# Fitting an antibody to the strands of PqqD

A tyrosine on a strand of PqqD offers a binder two things to hold: an aromatic ring to lean against and a backbone open to hydrogen bonds. The target is coenzyme PQQ synthesis protein D from Actinomycetes, and the binder is an antibody Fv. Every structure and binding outcome here comes from computation rather than experiment.

Target: METFLRSELELAVTEYGAVLLDLRDGQYWQLSRTAARVVQALRDGRGRDGAVADLTSHFDVAVERARQDVDTLLDELRSAGLAVR

Starting design: VH: EVQLQESGPSLVKPSQTLSLTCSVTGDSNSRQIWSWIRKFPGNKLEYMGYIVNPDLAVYHPSLKSRISITRDTSKNQYYLQLNSVTTEDTATYYCARYNGDYWGQGTSVTVSS VL: DIVLTQSPATLSVTPGDSVSLSCRASQSVSDRLHWYQQKSHESPRLLIKYASESASGIPSRFSGSGSGTDFTLSINSVETEDFGMYFCQQKNQFPYTFGGGTKLEIK

Modelled complex:
Amino acid sequence: METFLRSELELAVTEYGAVLLDLRDGQYWQLSRTAARVVQALRDGRGRDGAVADLTSHFDVAVERARQDVDTLLDELRSAGLAVR
Amino acid sequence: EVQLQESGPSLVKPSQTLSLTCSVTGDSNSRQIWSWIRKFPGNKLEYMGYIVNPDLAVYHPSLKSRISITRDTSKNQYYLQLNSVTTEDTATYYCARYNGDYWGQGTSVTVSS
Amino acid sequence: DIVLTQSPATLSVTPGDSVSLSCRASQSVSDRLHWYQQKSHESPRLLIKYASESASGIPSRFSGSGSGTDFTLSINSVETEDFGMYFCQQKNQFPYTFGGGTKLEIK
Repeated sequence: METFLRSELELAVTEYGAVLLDLRDGQYWQLSRTAARVVQALRDGRGRDGAVADLTSHFDVAVERARQDVDTLLDELRSAGLAVR
Repeated sequence: EVQLQESGPSLVKPSQTLSLTCSVTGDSNSRQIWSWIRKFPGNKLEYMGYIVNPDLAVYHPSLKSRISITRDTSKNQYYLQLNSVTTEDTATYYCARYNGDYWGQGTSVTVSS
Repeated sequence: DIVLTQSPATLSVTPGDSVSLSCRASQSVSDRLHWYQQKSHESPRLLIKYASESASGIPSRFSGSGSGTDFTLSINSVETEDFGMYFCQQKNQFPYTFGGGTKLEIK
């Protein structure tokens, strides 16, 4: 089942990463450059596999490590209430 | 319990800079977004802007050329600076948590010669 | 900017009456419409968020309804502490805007 970000989240790109704005709960999350790529892939509807592809193509990281990093971030997003499913 | 308190001058002369401080106690969540709102004579409310982190604030377009909202996370304080004020900036100024669930008591500012 | 028009401007009632306050938006704000109460010499108090969700600690006599452009705040059996100003606010599109308010006063 593909993970989707909750509605009402805005992504503001910065020099060192991004800020994810939770405008419903009035909070923000500082994202690293890798996390920002994952979140953007989810926003684009490219899912987990798209996020993994983005990490391997833009960073010097093996596919298995990228998969682990994506899965860790997805779990964090779910725990924070920022992801649907 | 979350409490907000505005502080600053009650009287500012035209063309000067209005500087206000919002001090927050009882909220240790560093992920909060904070707002400045003002209420003009006649009960008109204006949402001036909000601040996310030290490098990201969002301002009402009509104020963008003369407003600055900043924060000092270590002091849990938020600041409003409004340059080149006129009598039309006379209002009660509030700081509030973005969700609107906590407001300061408000501070009355008069811009007059 | 999205204009919020509140009506009536003033509503005179006796404690125990039930009332409805209207807020109309110049364009759709989805469900991103919030209601505030402000009594004399106090700061605004959030009553209803997202059109119909009660804020923490708000008495059940306050309820909200509507979506898109037409919104209603209902107060069942007005109590004496309810008199004051009521404002709607949209947070669908920045700049966020407030309505002009409805004054609820004793008859």

Numbering is sequential along each chain. Binder residues carry VH or VL, and unprefixed residues belong to the target.

At the start, CDR-H1 runs along G26 to W29, CDR-H2 meets that tyrosine, Y28, and CDR-H3 covers L23, D25 and G26. VL forms salt bridges with E8 and R24. Each variant is made from the best design so far, called the parent.

## The VH loops around G26 and Y28

Q: Is the binder worse than its parent after Q to S at VH position 32 and Y to F at VH position 98?

A: No, it is predicted to bind about the same. In CDR-H3, VH F98 rests on L23 and G26 as the tyrosine does, suggesting the hydroxyl is dispensable. VH position 32, in CDR-H1, still only grazes the target, and VH S30 loses its backbone hydrogen bond to Y28. The parent stays.

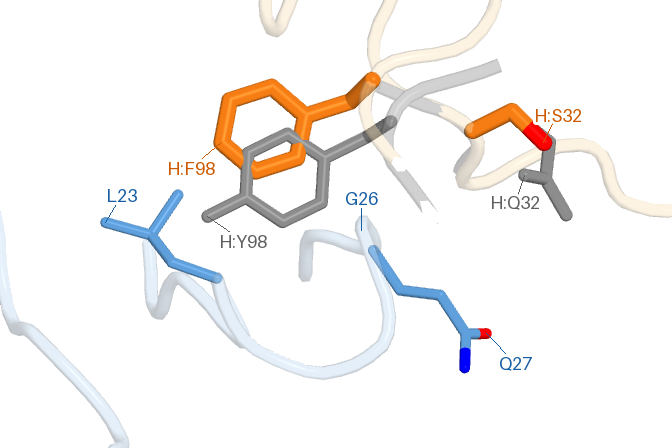
Y to F at VH position 98 and Q to S at VH position 32, old side chains gray and new orange, with target L23, G26 and Q27 in blue. In every panel, a dashed line is a polar contact in that particular model; a bond that most other predictions lack is treated as absent in the text.

Q: Briefly: N to L at VH position 53, Y to F at VH position 98, N to T at VH position 99, and binding?

A: Predicted to improve it. VH L53, in CDR-H2, gives up a hydrogen bond to Q30 but lies against V19, Y28 and Q30. VH T99 stays on D25 without the asparagine's bonds to the target backbone. Leucine plausibly suits the largely nonpolar patch, though no substitution is isolated. All three carry forward into the new parent.

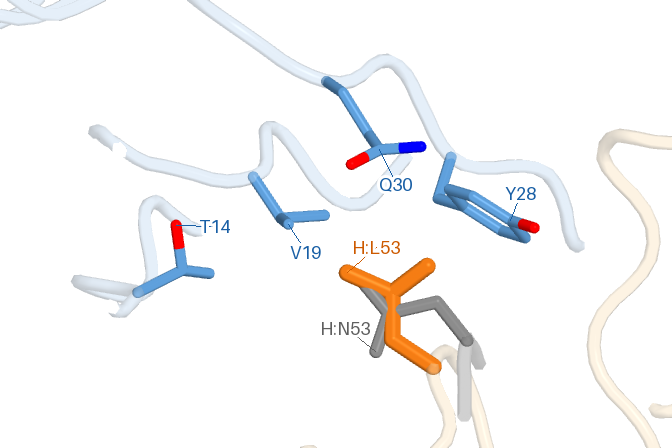
N to L at VH position 53, with target T14, V19, Y28 and Q30.

Q: What happens to complex formation with R to S at VH position 31, Y to F at VH position 50 and T to S at VH position 99?

A: It is predicted to be strongly disfavoured. VH R31 lies along Q27 and W29 and pairs backbones with Y28, and serine does neither. VH F50, in CDR-H2, loses faint contact with L21 and L23, while VH S99 leaves D25. The binder shifts, shedding further contacts with Y28 and E8.

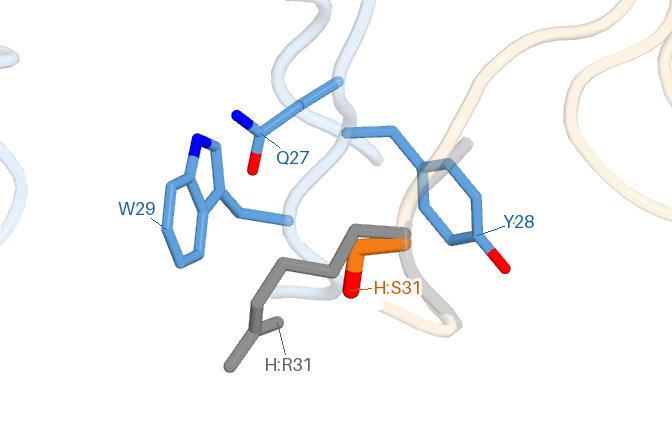
R to S at VH position 31, with target Q27, Y28 and W29.

Q: Do S to I at VH position 30, I to D at VH position 33 and Y to I at VL position 50 compromise binding?

A: Yes, severely, in the prediction. The backbone bonds from VH S30 to Y28 and VH I33 to G26 vanish as the antibody docks differently. VH D33 pairs with R65, and VL I50, in CDR-L2, meets F59 instead of E8 and R24. A charge may be unwelcome where VH I33 normally sits.

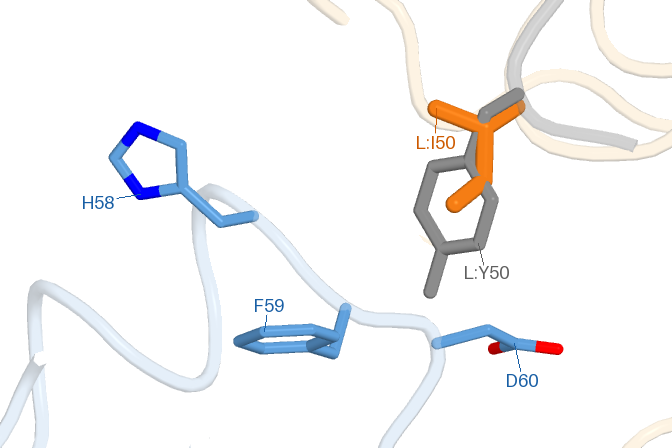
Y to I at VL position 50, with target H58, F59 and D60 and the parent overlaid on the new pose.

## The L23 to D25 loop and its flanking strands

Q: In which direction do F to I at VH position 98, Y to F at VL position 50 and Y to E at VL position 96 push binding?

A: Sharply downward, as modelled. No reliable complex emerges, so any explanation rests on the parent. The variant removes a ring from L23 and G26, deletes the hydroxyl that probably bonds to E8, and puts a CDR-L3 charge near nonpolar L23.

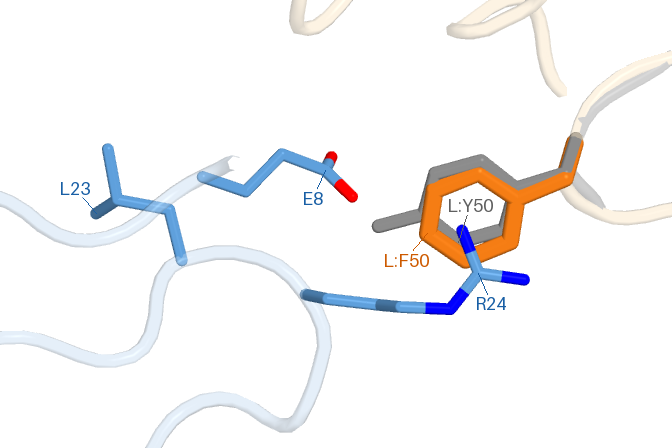
Y to F at VL position 50, overlaid on the parent's pose, with target E8, L23 and R24.

Q: Is the binder worse after I to P at VH position 33, L to T at VH position 53 and T to P at VH position 99?

A: Yes, it is predicted to bind far worse. Proline has no amide hydrogen, which may explain why VH P33 loses the backbone bond to G26. In the shifted complex it meets L21, while VH T53 keeps only Y28 and VH P99 leaves D25.

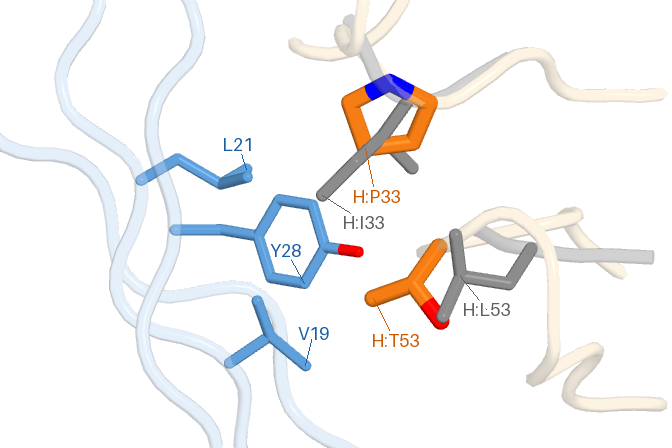
I to P at VH position 33 and L to T at VH position 53, with target V19, L21 and Y28 and the parent overlaid on the new pose.

Q: Briefly: N to S at VH position 29, Q to N at VH position 32, and binding?

A: No appreciable effect is predicted, and the parent stays. VH S29 loses a hydrogen bond to Q27, which apparently matters little. VH N32 skims G26, Q27 and Y28 just as glutamine does.

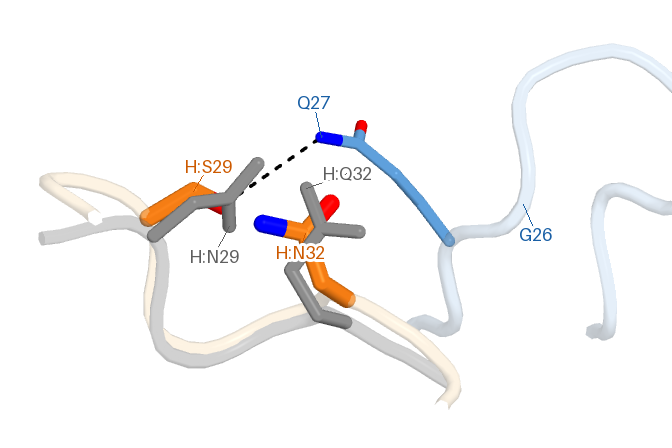
Q to N at VH position 32 and N to S at VH position 29, with target G26 and Q27.

Q: How does complex formation respond to I to L at VH position 33, L to F at VH position 53 and Y to R at VL position 96?

A: It is predicted to be about unchanged, so none is kept. VH L33 preserves the backbone bond to G26 and also reaches Y28. VH F53 covers V19 and Y28 but not Q30, and VL R96 remains at the fringe of L23. Similar nonpolar side chains seem to serve at both VH positions.

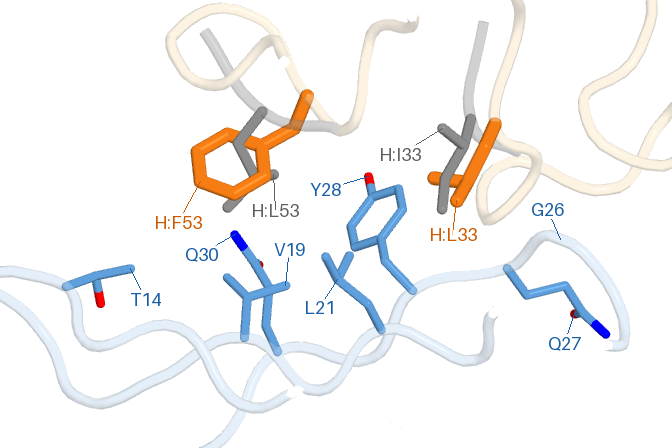
I to L at VH position 33 and L to F at VH position 53, with target V19, L21, G26, Y28 and neighbours.

## CDR-H3, CDR-H2 and the charged rim at E8

Q: Do N to T at VH position 29, F to L at VH position 98 and R to N at VL position 32 compromise binding?

A: Yes, predicted binding falls steeply. The binder cannot be placed with confidence, so its new contacts are unknown. Likely costs are the ring on L23 and G26 and the CDR-L1 salt bridge to E8, which neutral asparagine cannot form.

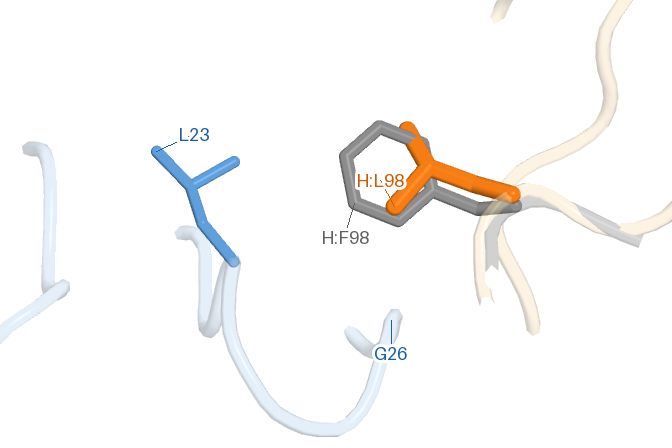
F to L at VH position 98, overlaid on the parent's pose, with target L23 and G26.

Q: Which way do L to W at VH position 53, T to I at VH position 99 and Y to N at VL position 50 push binding?

A: Downward, in the prediction. VH W53 keeps Q30 but loses V19 and Y28, perhaps through sheer bulk. VH I99 still meets D25. VL N50 lets go of E8, and VL D31 now sits near that like charge. A new hydrogen bond from VH R71 to Y28 apparently does not compensate.

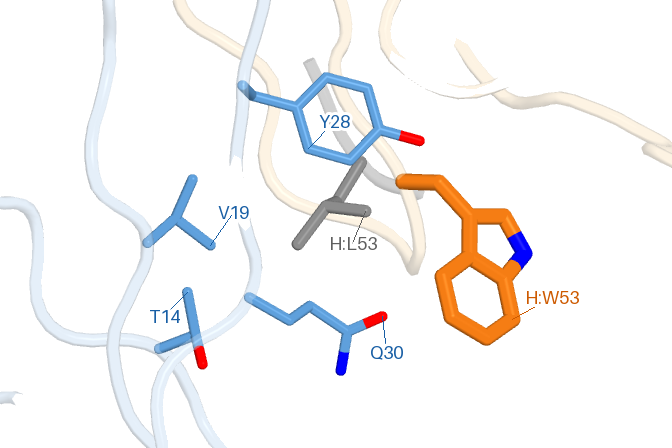
L to W at VH position 53, with target T14, V19, Y28 and Q30.

Q: Is the binder worse after D to Y at VH position 55 and F to I at VH position 98?

A: Yes, it is expected to bind worse. VH Y55, in CDR-H2, looks helpful: it removes a negative charge near E15, touches T14 and Y16, and hydrogen-bonds to Q30. But VH I98 loses L23, VH R31 leaves Q27, and the VL R32 salt bridge to E8 breaks. Those losses seem to outweigh the gains.

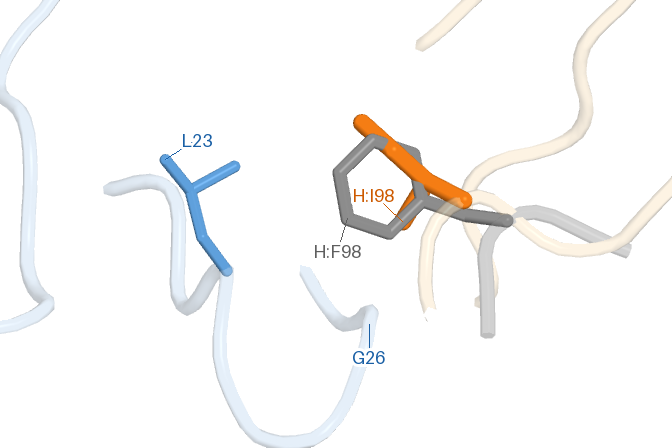
F to I at VH position 98, with target L23 and G26.

Q: Briefly: F to I at VH position 98, R to L at VL position 32, Y to H at VL position 50, and binding?

A: Predicted to impair it. VH I98 again misses L23, and VL L32 touches E8 without pairing charges. VL H50 keeps the hydrogen bond to E8 but leaves R24, which also loses its salt bridge with VL E53.

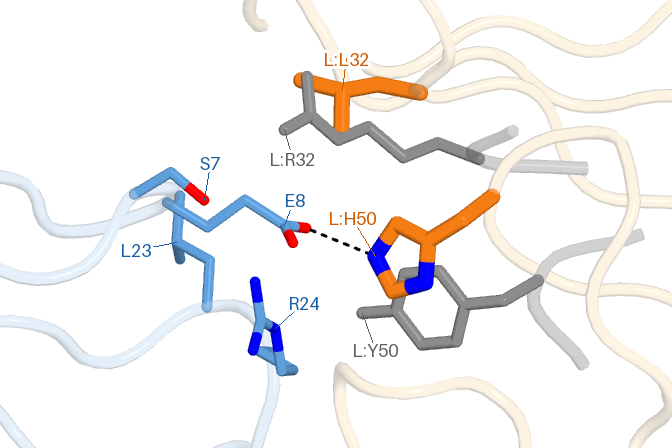
Y to H at VL position 50 and R to L at VL position 32, with target S7, E8, L23 and R24.

Q: What do S to F at VH position 30, F to T at VH position 98 and R to Y at VL position 32 mean for complex formation?

A: It is predicted to be heavily disfavoured. VH F30 retains the backbone bond to Y28, so the trouble probably lies elsewhere. Small VH T98 leaves L23 and only brushes G26, VL Y32 abandons E8, and the salt bridge to R24 goes too.

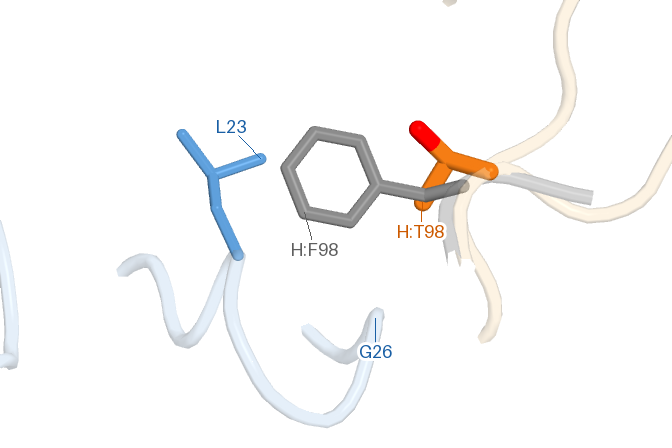
F to T at VH position 98, with target L23 and G26.

## CDR-H1 along the Q27 strand

Q: Do Q to R at VH position 32 and A to L at VL position 55 compromise binding?

A: No, they are a predicted improvement, and both enter the new parent. The contacts do not explain why. VH R32 only skims D25 through Y28, VL position 55 in CDR-L2 makes no lasting contact before or after, and VH R31 leaves Q27. Attraction between the new arginine and D25 is one untested possibility.

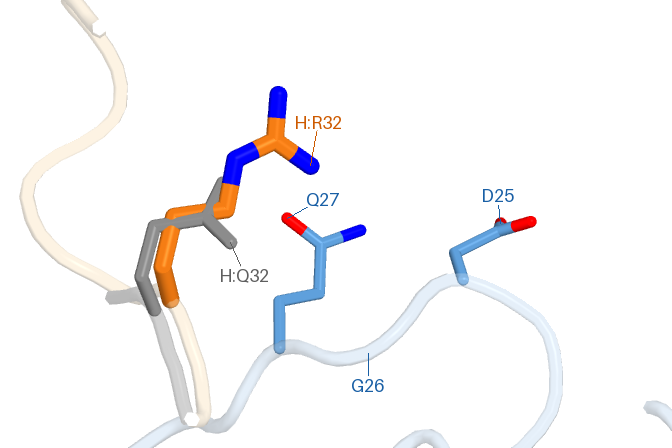
Q to R at VH position 32, with target D25, G26 and Q27.

Q: In which direction do R to T at VH position 31, R to N at VL position 32 and Y to I at VL position 96 push binding?

A: Far downward, as computed. VH T31 keeps the backbone pairing with Y28 and bonds to Q27, but loses W29. VL N32 trades the E8 salt bridge for a hydrogen bond, and VL I96 loses a faint touch on L23. The arginines' reach and charge may be hard to replace.

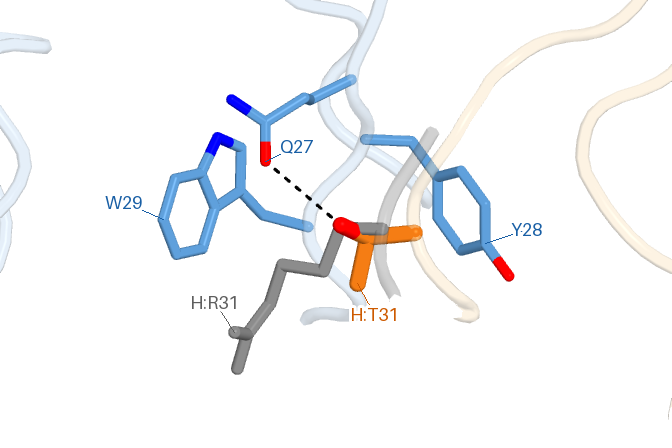
R to T at VH position 31, with target Q27, Y28 and W29.

## What PqqD wants from a binder

The best design carries VH R32, VH L53, VH F98, VH T99 and VL L55. It is predicted to bind better than the start, with moderate confidence in its modelled interface.

Final design: VH: EVQLQESGPSLVKPSQTLSLTCSVTGDSNSRRIWSWIRKFPGNKLEYMGYIVLPDLAVYHPSLKSRISITRDTSKNQYYLQLNSVTTEDTATYYCARFTGDYWGQGTSVTVSS VL: DIVLTQSPATLSVTPGDSVSLSCRASQSVSDRLHWYQQKSHESPRLLIKYASESLSGIPSRFSGSGSGTDFTLSINSVETEDFGMYFCQQKNQFPYTFGGGTKLEIK

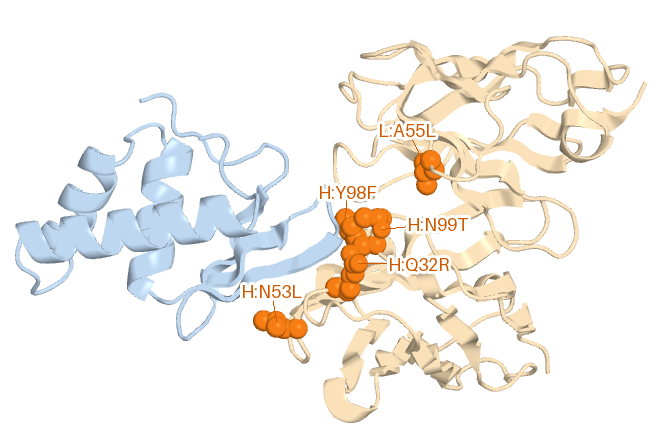
The final complex, with the target pale blue, the binder pale orange and side chains that differ from the start as orange spheres.

Because substitutions always come in groups here, preferences at single positions are inferences. The predictions favour a CDR-H1 that makes backbone hydrogen bonds to G26 and Y28, with arginine at VH position 31 reaching W29 and isoleucine or leucine at VH position 33. They favour leucine or phenylalanine at VH position 53 against Y28, and an aromatic ring at VH position 98 across L23 and G26. At the rim, they favour VL R32 opposite E8, VL E53 opposite R24, and VL Y50 touching both target residues.

VH position 32 accepts several polar side chains, with arginine in the best design. The predictions argue against shortening VH R31, putting aspartate or proline at VH position 33, removing the ring at VH position 98, or giving up the rim's salt bridges.